Target, small ribosomal subunit protein uS8 from Chloroflexota: MSMTDPIADMLTVIRNGILVRREKVDTPHSKLKVSILEILRRSNFIDNYEVSVDGNKKRLQIGLLYDSDKPAIEGLRRVSKPGLRVYMNNKELSKFFGSRGISVISTPEGVMTSQQAWKKGIGGELLCHVW

Starting minibinder, 94 residues: MSERLSQREARVLARLSIMFFTEYQGDELRGRSRSEEEVREAYRRLREALREARRELGGDREAFRRVVEALIRMGELSERFARDVRRAAREVLQ

Folding the sequences together gives this model.
């Protein structure tokens, strides 16, 4: 009950928004969330994201993407959690390439896809998977 | 509830959960029902992934069982999918 996971919270907000076919969802801002959302945007899983200020609070507005009547995101899953962090060395990353979608990994050189990290010869913390 | 996973077990669980959710449950947000052929193929892939997980865990039966139990709990799996995971895990251990 005392564990906080803002990334899992964002993923849940996105999932719930898609289930009811919302055009946009909203979550508190963080740099890590922006990094993840940029990967999702470049990978065509979301339409866009914008930073807004509401008083002294920064928020993220996430535009959800649908192709006709079908959401671009079929699913999303938090992998590394505060209660159980998951770290992958470079050699482990290729084991994930057979699955649909993309894995998002936090590395010393920034947040990127697992394929990008694999090409750079580096590993990191496996944050989430989106498909 | 009190299952402590090693980093090795956590990595195996992460791979299994990603493969399971993308292959076994992948259409939930789109609302599409799977055909019988898709279900059979998903089961085959699940069984093969569990077989690989057992090898990655060095054949350690208890580590494998901990990972399988964690997989079932992690996704709030339907009774059918929980049953399929348990069945595939038993086949892998025999």

The binder's first helix lies across target L84, Y87, F96, H129 and W131, and the following loop reaches target I18, L19 and E74. All structures and binding outcomes here are model predictions, not assay measurements. Each mutant is compared with the working design, initially the starting sequence. Residues belong to the binder unless marked as the target's.

## Mutant 1

Q: Which way does predicted binding move with L5P, A14G and R30F?

A: Downward. In the loop, F30 still touches target K70 but lacks arginine's salt bridge to target E74 and hydrogen bond to target P71. P5 leaves target L84, and Q7 loses its hydrogen bonds. Glycine may also loosen the first helix, so no single cause stands out.

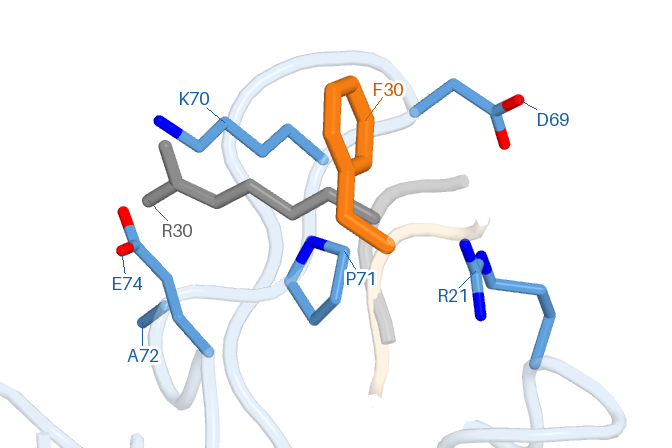
R30F near target K70, P71 and E74, with the old side chain gray, the new one orange and target residues blue. Only one of the repeated predictions is pictured each time, with dashes for its possible hydrogen bonds; the discussion ignores those that don't recur across predictions.

## Mutant 2

Q: Is A10E with I18F predicted to outperform the working design?

A: No, it underperforms. E10 stays against target L84. F18, in the first helix, keeps target F96 and H129 but trades target V79 for F97, S103 and their neighbors. The binder shifts and F21 leaves target R77, suggesting that the ring is too bulky for isoleucine's place.

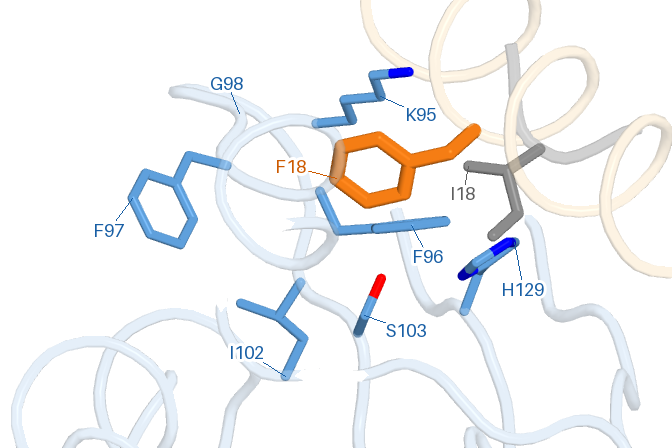
I18F among target F96, F97, S103 and H129.

## Mutant 3

Q: A colleague expects F21I with E23W to bind more poorly. Does the model agree?

A: Yes. F21 lies against target R77 and W131, whereas I21 keeps only W131. A flat ring probably suits the arginine better than a branched chain does. E23 only grazes target R100, and W23 finds no lasting partner.

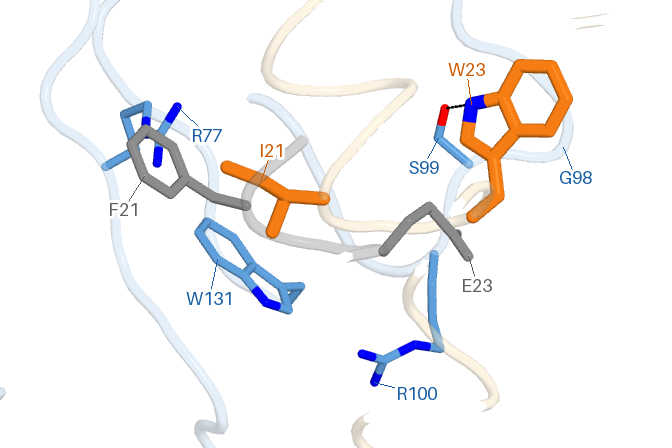
F21I and E23W near target R77, R100 and W131.

## Mutant 4

Q: In which direction do A14F and F21W take predicted binding?

A: It deteriorates. F14 presses against target V79, L84 and V86, where alanine makes little contact, and W21 adds target V79 to its partners. However, I18 loses target V79 and R15 loses target F96. The larger rings may displace useful neighbors along the helix.

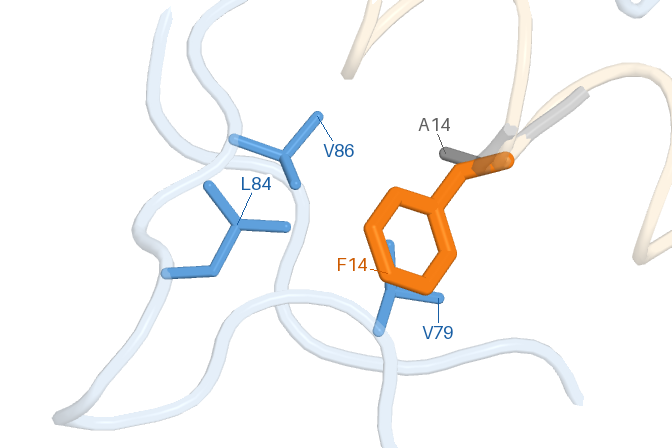
A14F beside target V79, L84 and V86.

## Mutant 5

Q: Does G26N with L29M beat the working design in the model?

A: No, it falls behind. In the loop, L29 nestles against target I18, L19, I73 and E74, with a backbone hydrogen bond to target R21. M29 retains only target E74. Leaving that hydrophobic patch plausibly costs more than N26 gains by reaching target W131.

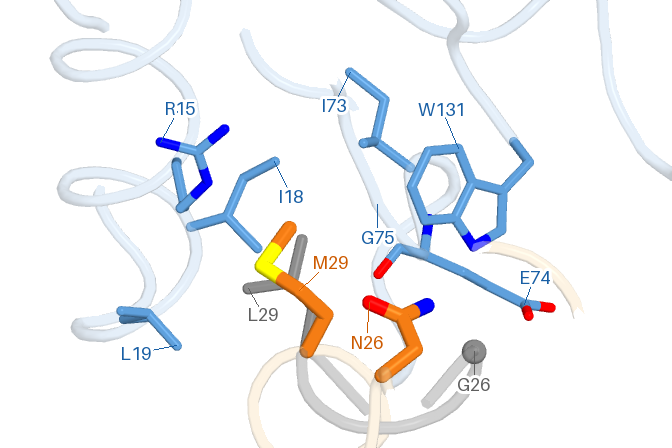
L29M and G26N near target I18, L19, I73, E74 and W131.

## Mutant 6

Q: Is my colleague right to expect weaker binding from Q7Y with R30M?

A: Yes, it is predicted to be weaker. Q7 hydrogen-bonds to the backbone of target R85 and Y87, while Y7 makes no stable contact. M30 still lies along target K70, P71 and E74 but cannot supply arginine's hydrogen bond or salt bridge. Either polar loss could matter.

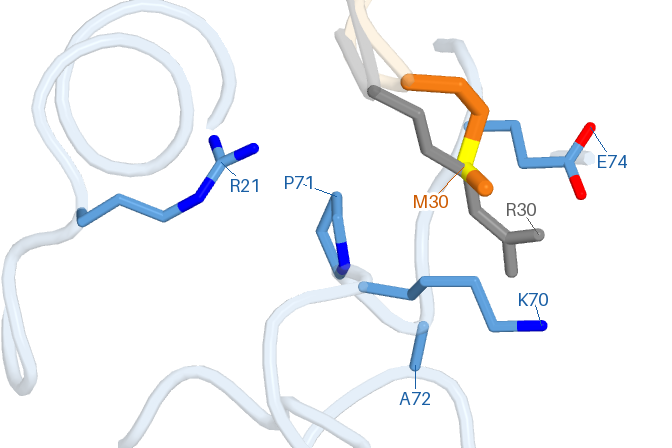
R30M beside target K70, P71 and E74.

## Mutant 7

Q: How does predicted binding respond to R15K with M74L?

A: It stays about the same. Like arginine, K15 is long and positive, and it rests against target K95 and F96. In the third helix, L74 replaces methionine's packing against target R77 with a backbone hydrogen bond. These conservative mutations seem tolerated, but are not kept.

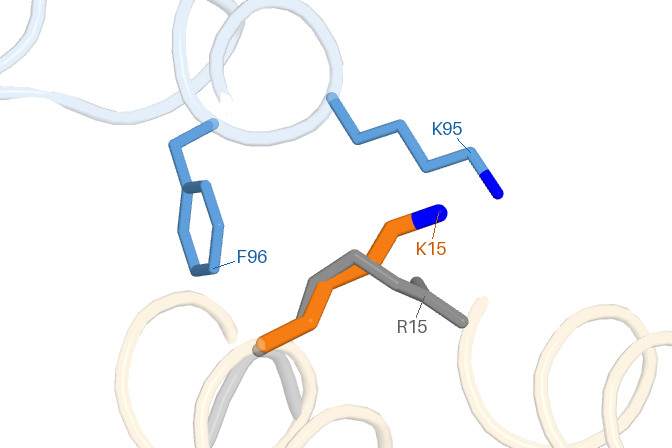
R15K beside target K95 and F96.

## Mutant 8

Q: Is R15Y with I18T predicted to outdo the working design?

A: No, it does worse. Y15 keeps target K95 but loses F96. The smaller, more polar T18 keeps target F96 and H129 but misses V79. Both mutations plausibly weaken the helix's cover of this largely hydrophobic surface.

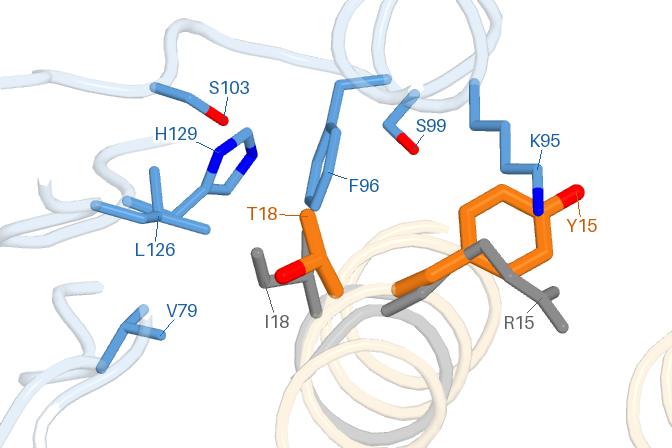
I18T and R15Y near target V79, K95, F96 and H129.

## Mutant 9

Q: My colleague suspects that R11F with A14W weakens binding. Is that the prediction?

A: It is. F11 keeps target M88 and exchanges target Y87 for E92, while W14 leans on target V79 and V86. Nearby, Q7 loses its hydrogen bond to target R85 and A10 leaves target L84. The large rings may prevent the helix from seating closely.

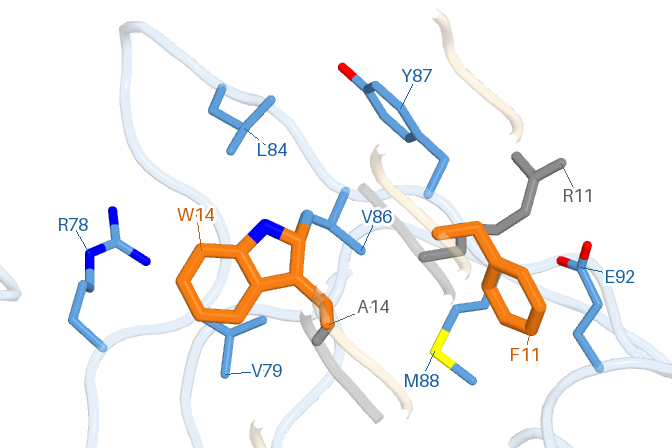
A14W and R11F near target V79, V86, M88 and E92.

## Mutant 10

Q: Which way do R11A and L29F shift predicted binding?

A: Upward, and this becomes the working design. F29 retains leucine's packing partners and adds target R15 and L76. The loop gains a salt bridge from D27 to target K70 and a backbone hydrogen bond from E28 to target E74. A11 touches target M88 and E92, as F11 does. Better loop seating probably outweighs the contacts lost at Q7, A10 and I18, though R11A may also contribute.

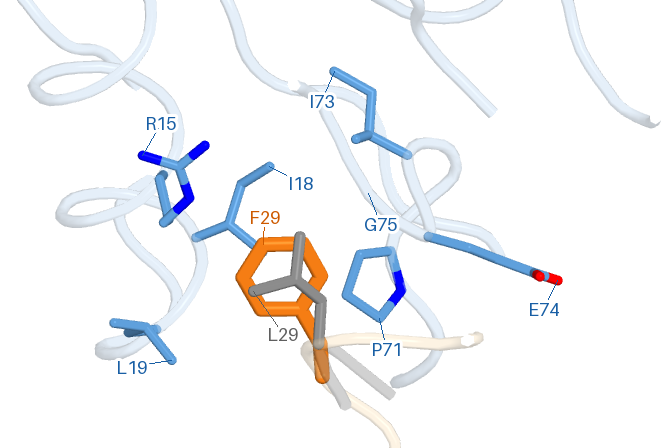
L29F among target R15, I18, L19, I73 and E74.

## Mutant 11

Q: Does R15Y with F29L outperform the new working design in the model?

A: No, it underperforms. Restoring leucine gives up target R15 and L76, along with the new bonds at D27 and E28. Neither Y15 reaching target F96 nor R30 pairing with target E74 makes up for the change. This supports a ring at 29, although R15Y also appears in an earlier weaker mutant.

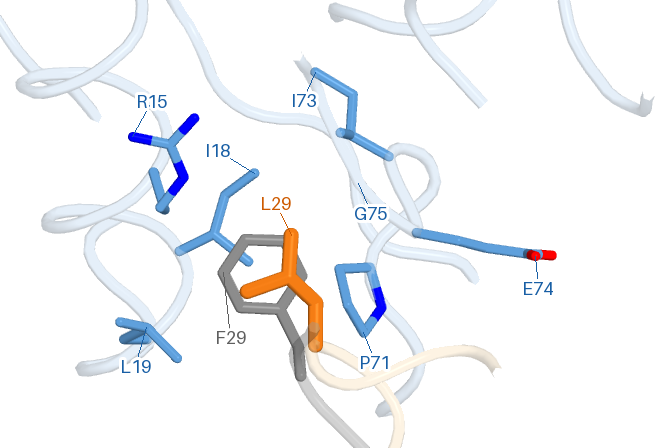
F29L among target R15, I18, L19, I73 and E74.

## Mutant 12

Q: A colleague thinks S17E with F81E binds more poorly. Does the prediction bear that out?

A: No, it is predicted to bind more strongly, and both mutations carry forward. S17 has no lasting contact, but the longer, negative E17 forms a salt bridge from the first helix to target K81. I18 also regains target V79. Position 81, in the fourth helix, has no stable target contact before or after, so the bridge is the likelier explanation.

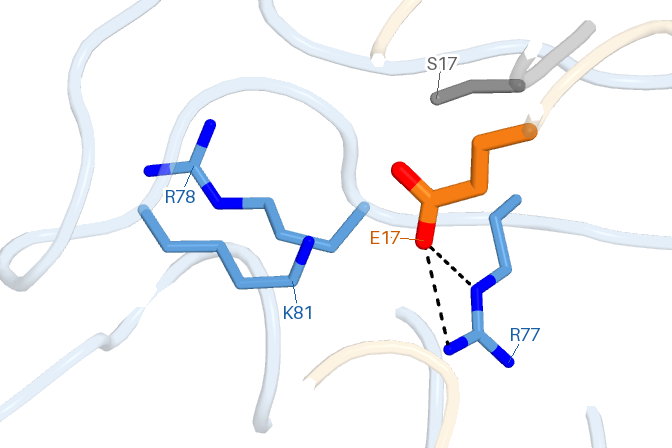
S17E near target R77, R78 and K81.

## Mutant 13

Q: What happens to predicted binding with I18G, E28I and F29Q?

A: It deteriorates sharply, and the model cannot place the binder reliably. The mutations remove the isoleucine against target V79, F96 and H129, the glutamate paired with target R15, and the ring against target I18, L19 and I73. Losing helix and loop anchors together probably explains the drop, but their shares are unknown.

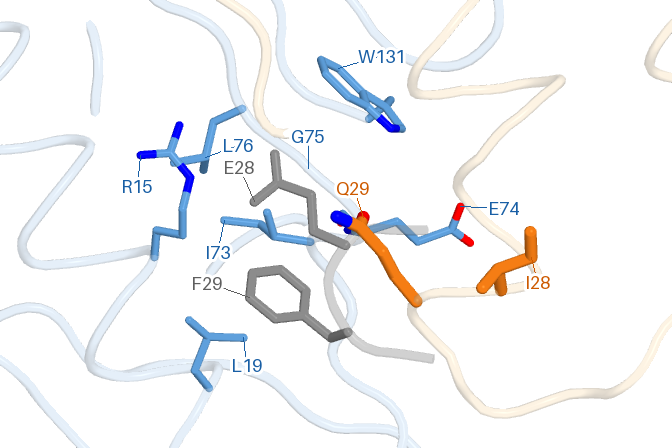
F29Q and E28I near target R15, L19, I73 and E74.

## Mutant 14

Q: Is A14P with E28D predicted to surpass the working design?

A: No, it falls far short. The shorter D28 keeps the hydrogen bonds to the backbone of target E74 and L76 but loses the salt bridge to target R15. P14 still touches target V86, yet proline probably distorts the helix: A11 leaves target M88, and E17 loses its bridge to target K81.

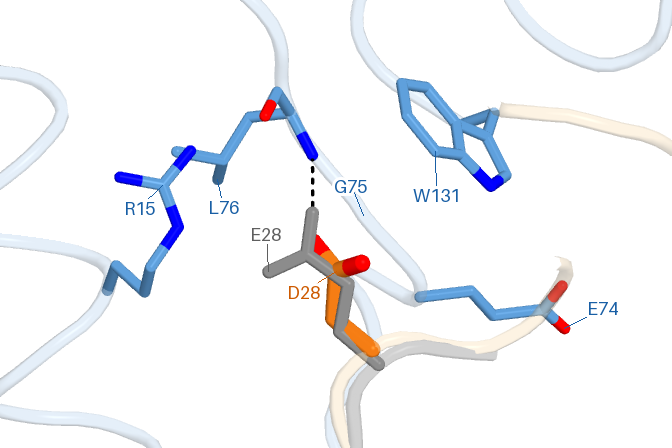
E28D near target R15, E74, G75 and L76.

## Mutant 15

Q: Is my colleague correct that Q7R, A10K and V85L together should weaken binding?

A: No, predicted binding strengthens, and all three carry forward. Q7 by now has no stable contact, whereas R7 hydrogen-bonds to the backbone of target Y87 and forms a salt bridge with target E92. K10 rests its long chain against target L84, which alanine only brushes. Position 85 has no lasting target contact either way. A firmer hold at the start of the first helix seems the likely benefit.

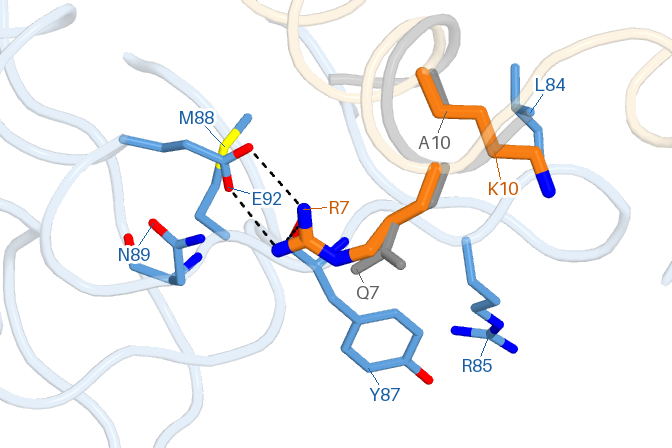
A10K and Q7R near target L84, Y87 and E92.

## Mutant 16

Q: In which direction does predicted binding go with S2R, R7A and E52P?

A: Downward. A7 can make neither the hydrogen bond to target Y87 nor the salt bridge to target E92. Position 2 has no stable contact before or after, and P52 loses a faint touch with target K95. Losing R7 is the clearest interface change, though proline may also disturb the second helix.

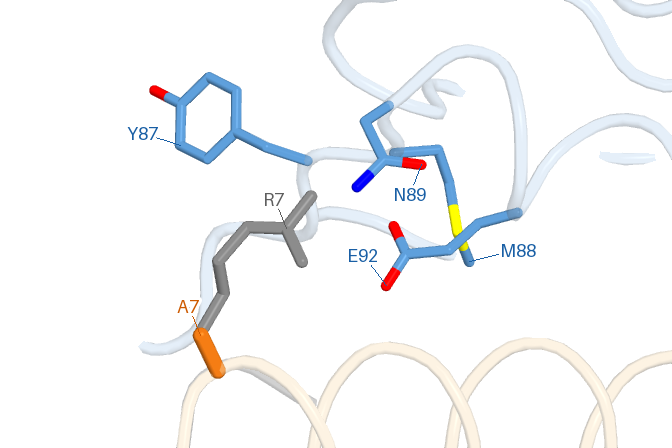
R7A near target Y87, M88 and E92.

## The resulting design

Mutant 15 is the best overall, with a confidently modelled interface and far better predicted binding than the start. It carries Q7R, A10K, R11A, S17E, L29F, F81E and V85L.

Final sequence: MSERLSRREKAVLARLEIMFFTEYQGDEFRGRSRSEEEVREAYRRLREALREARRELGGDREAFRRVVEALIRMGELSEREARDLRRAAREVLQ

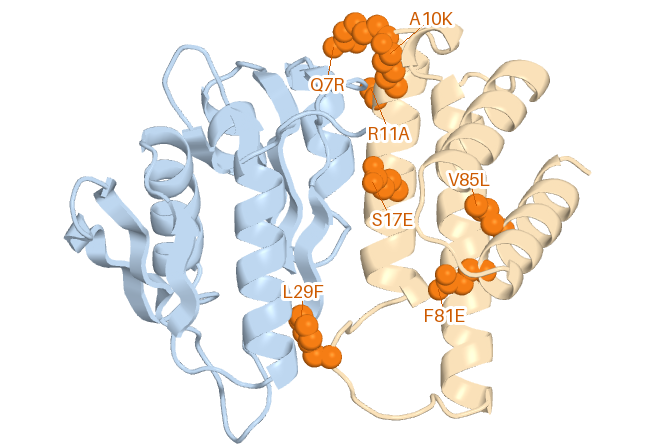
The final complex, with the target pale blue, the binder pale orange and side chains that differ from the start as orange spheres.

## What this target wants

Because the mutations come in groups, preferences at single positions are inferences. Along the first helix, the predictions favor isoleucine at 18 against target V79, F96 and H129, and phenylalanine at 21 against target R77 and W131. Alanine suits 11 and 14, and a long positive side chain suits 15. Around this core, they favor arginine at 7 for target Y87 and E92, lysine at 10 along target L84, and glutamate at 17 for target R77 and K81.

In the loop, they favor phenylalanine at 29 on the patch around target I18, L19 and I73, with glutamate at 28 long enough to reach target R15.

They disfavor glycine, proline or large rings at 14, tyrosine at 15, a larger or smaller residue at 18, and loss of the ring at 29 or the charge at 7. Touching more of the target is not enough, since added bulk can cost neighboring residues their contacts.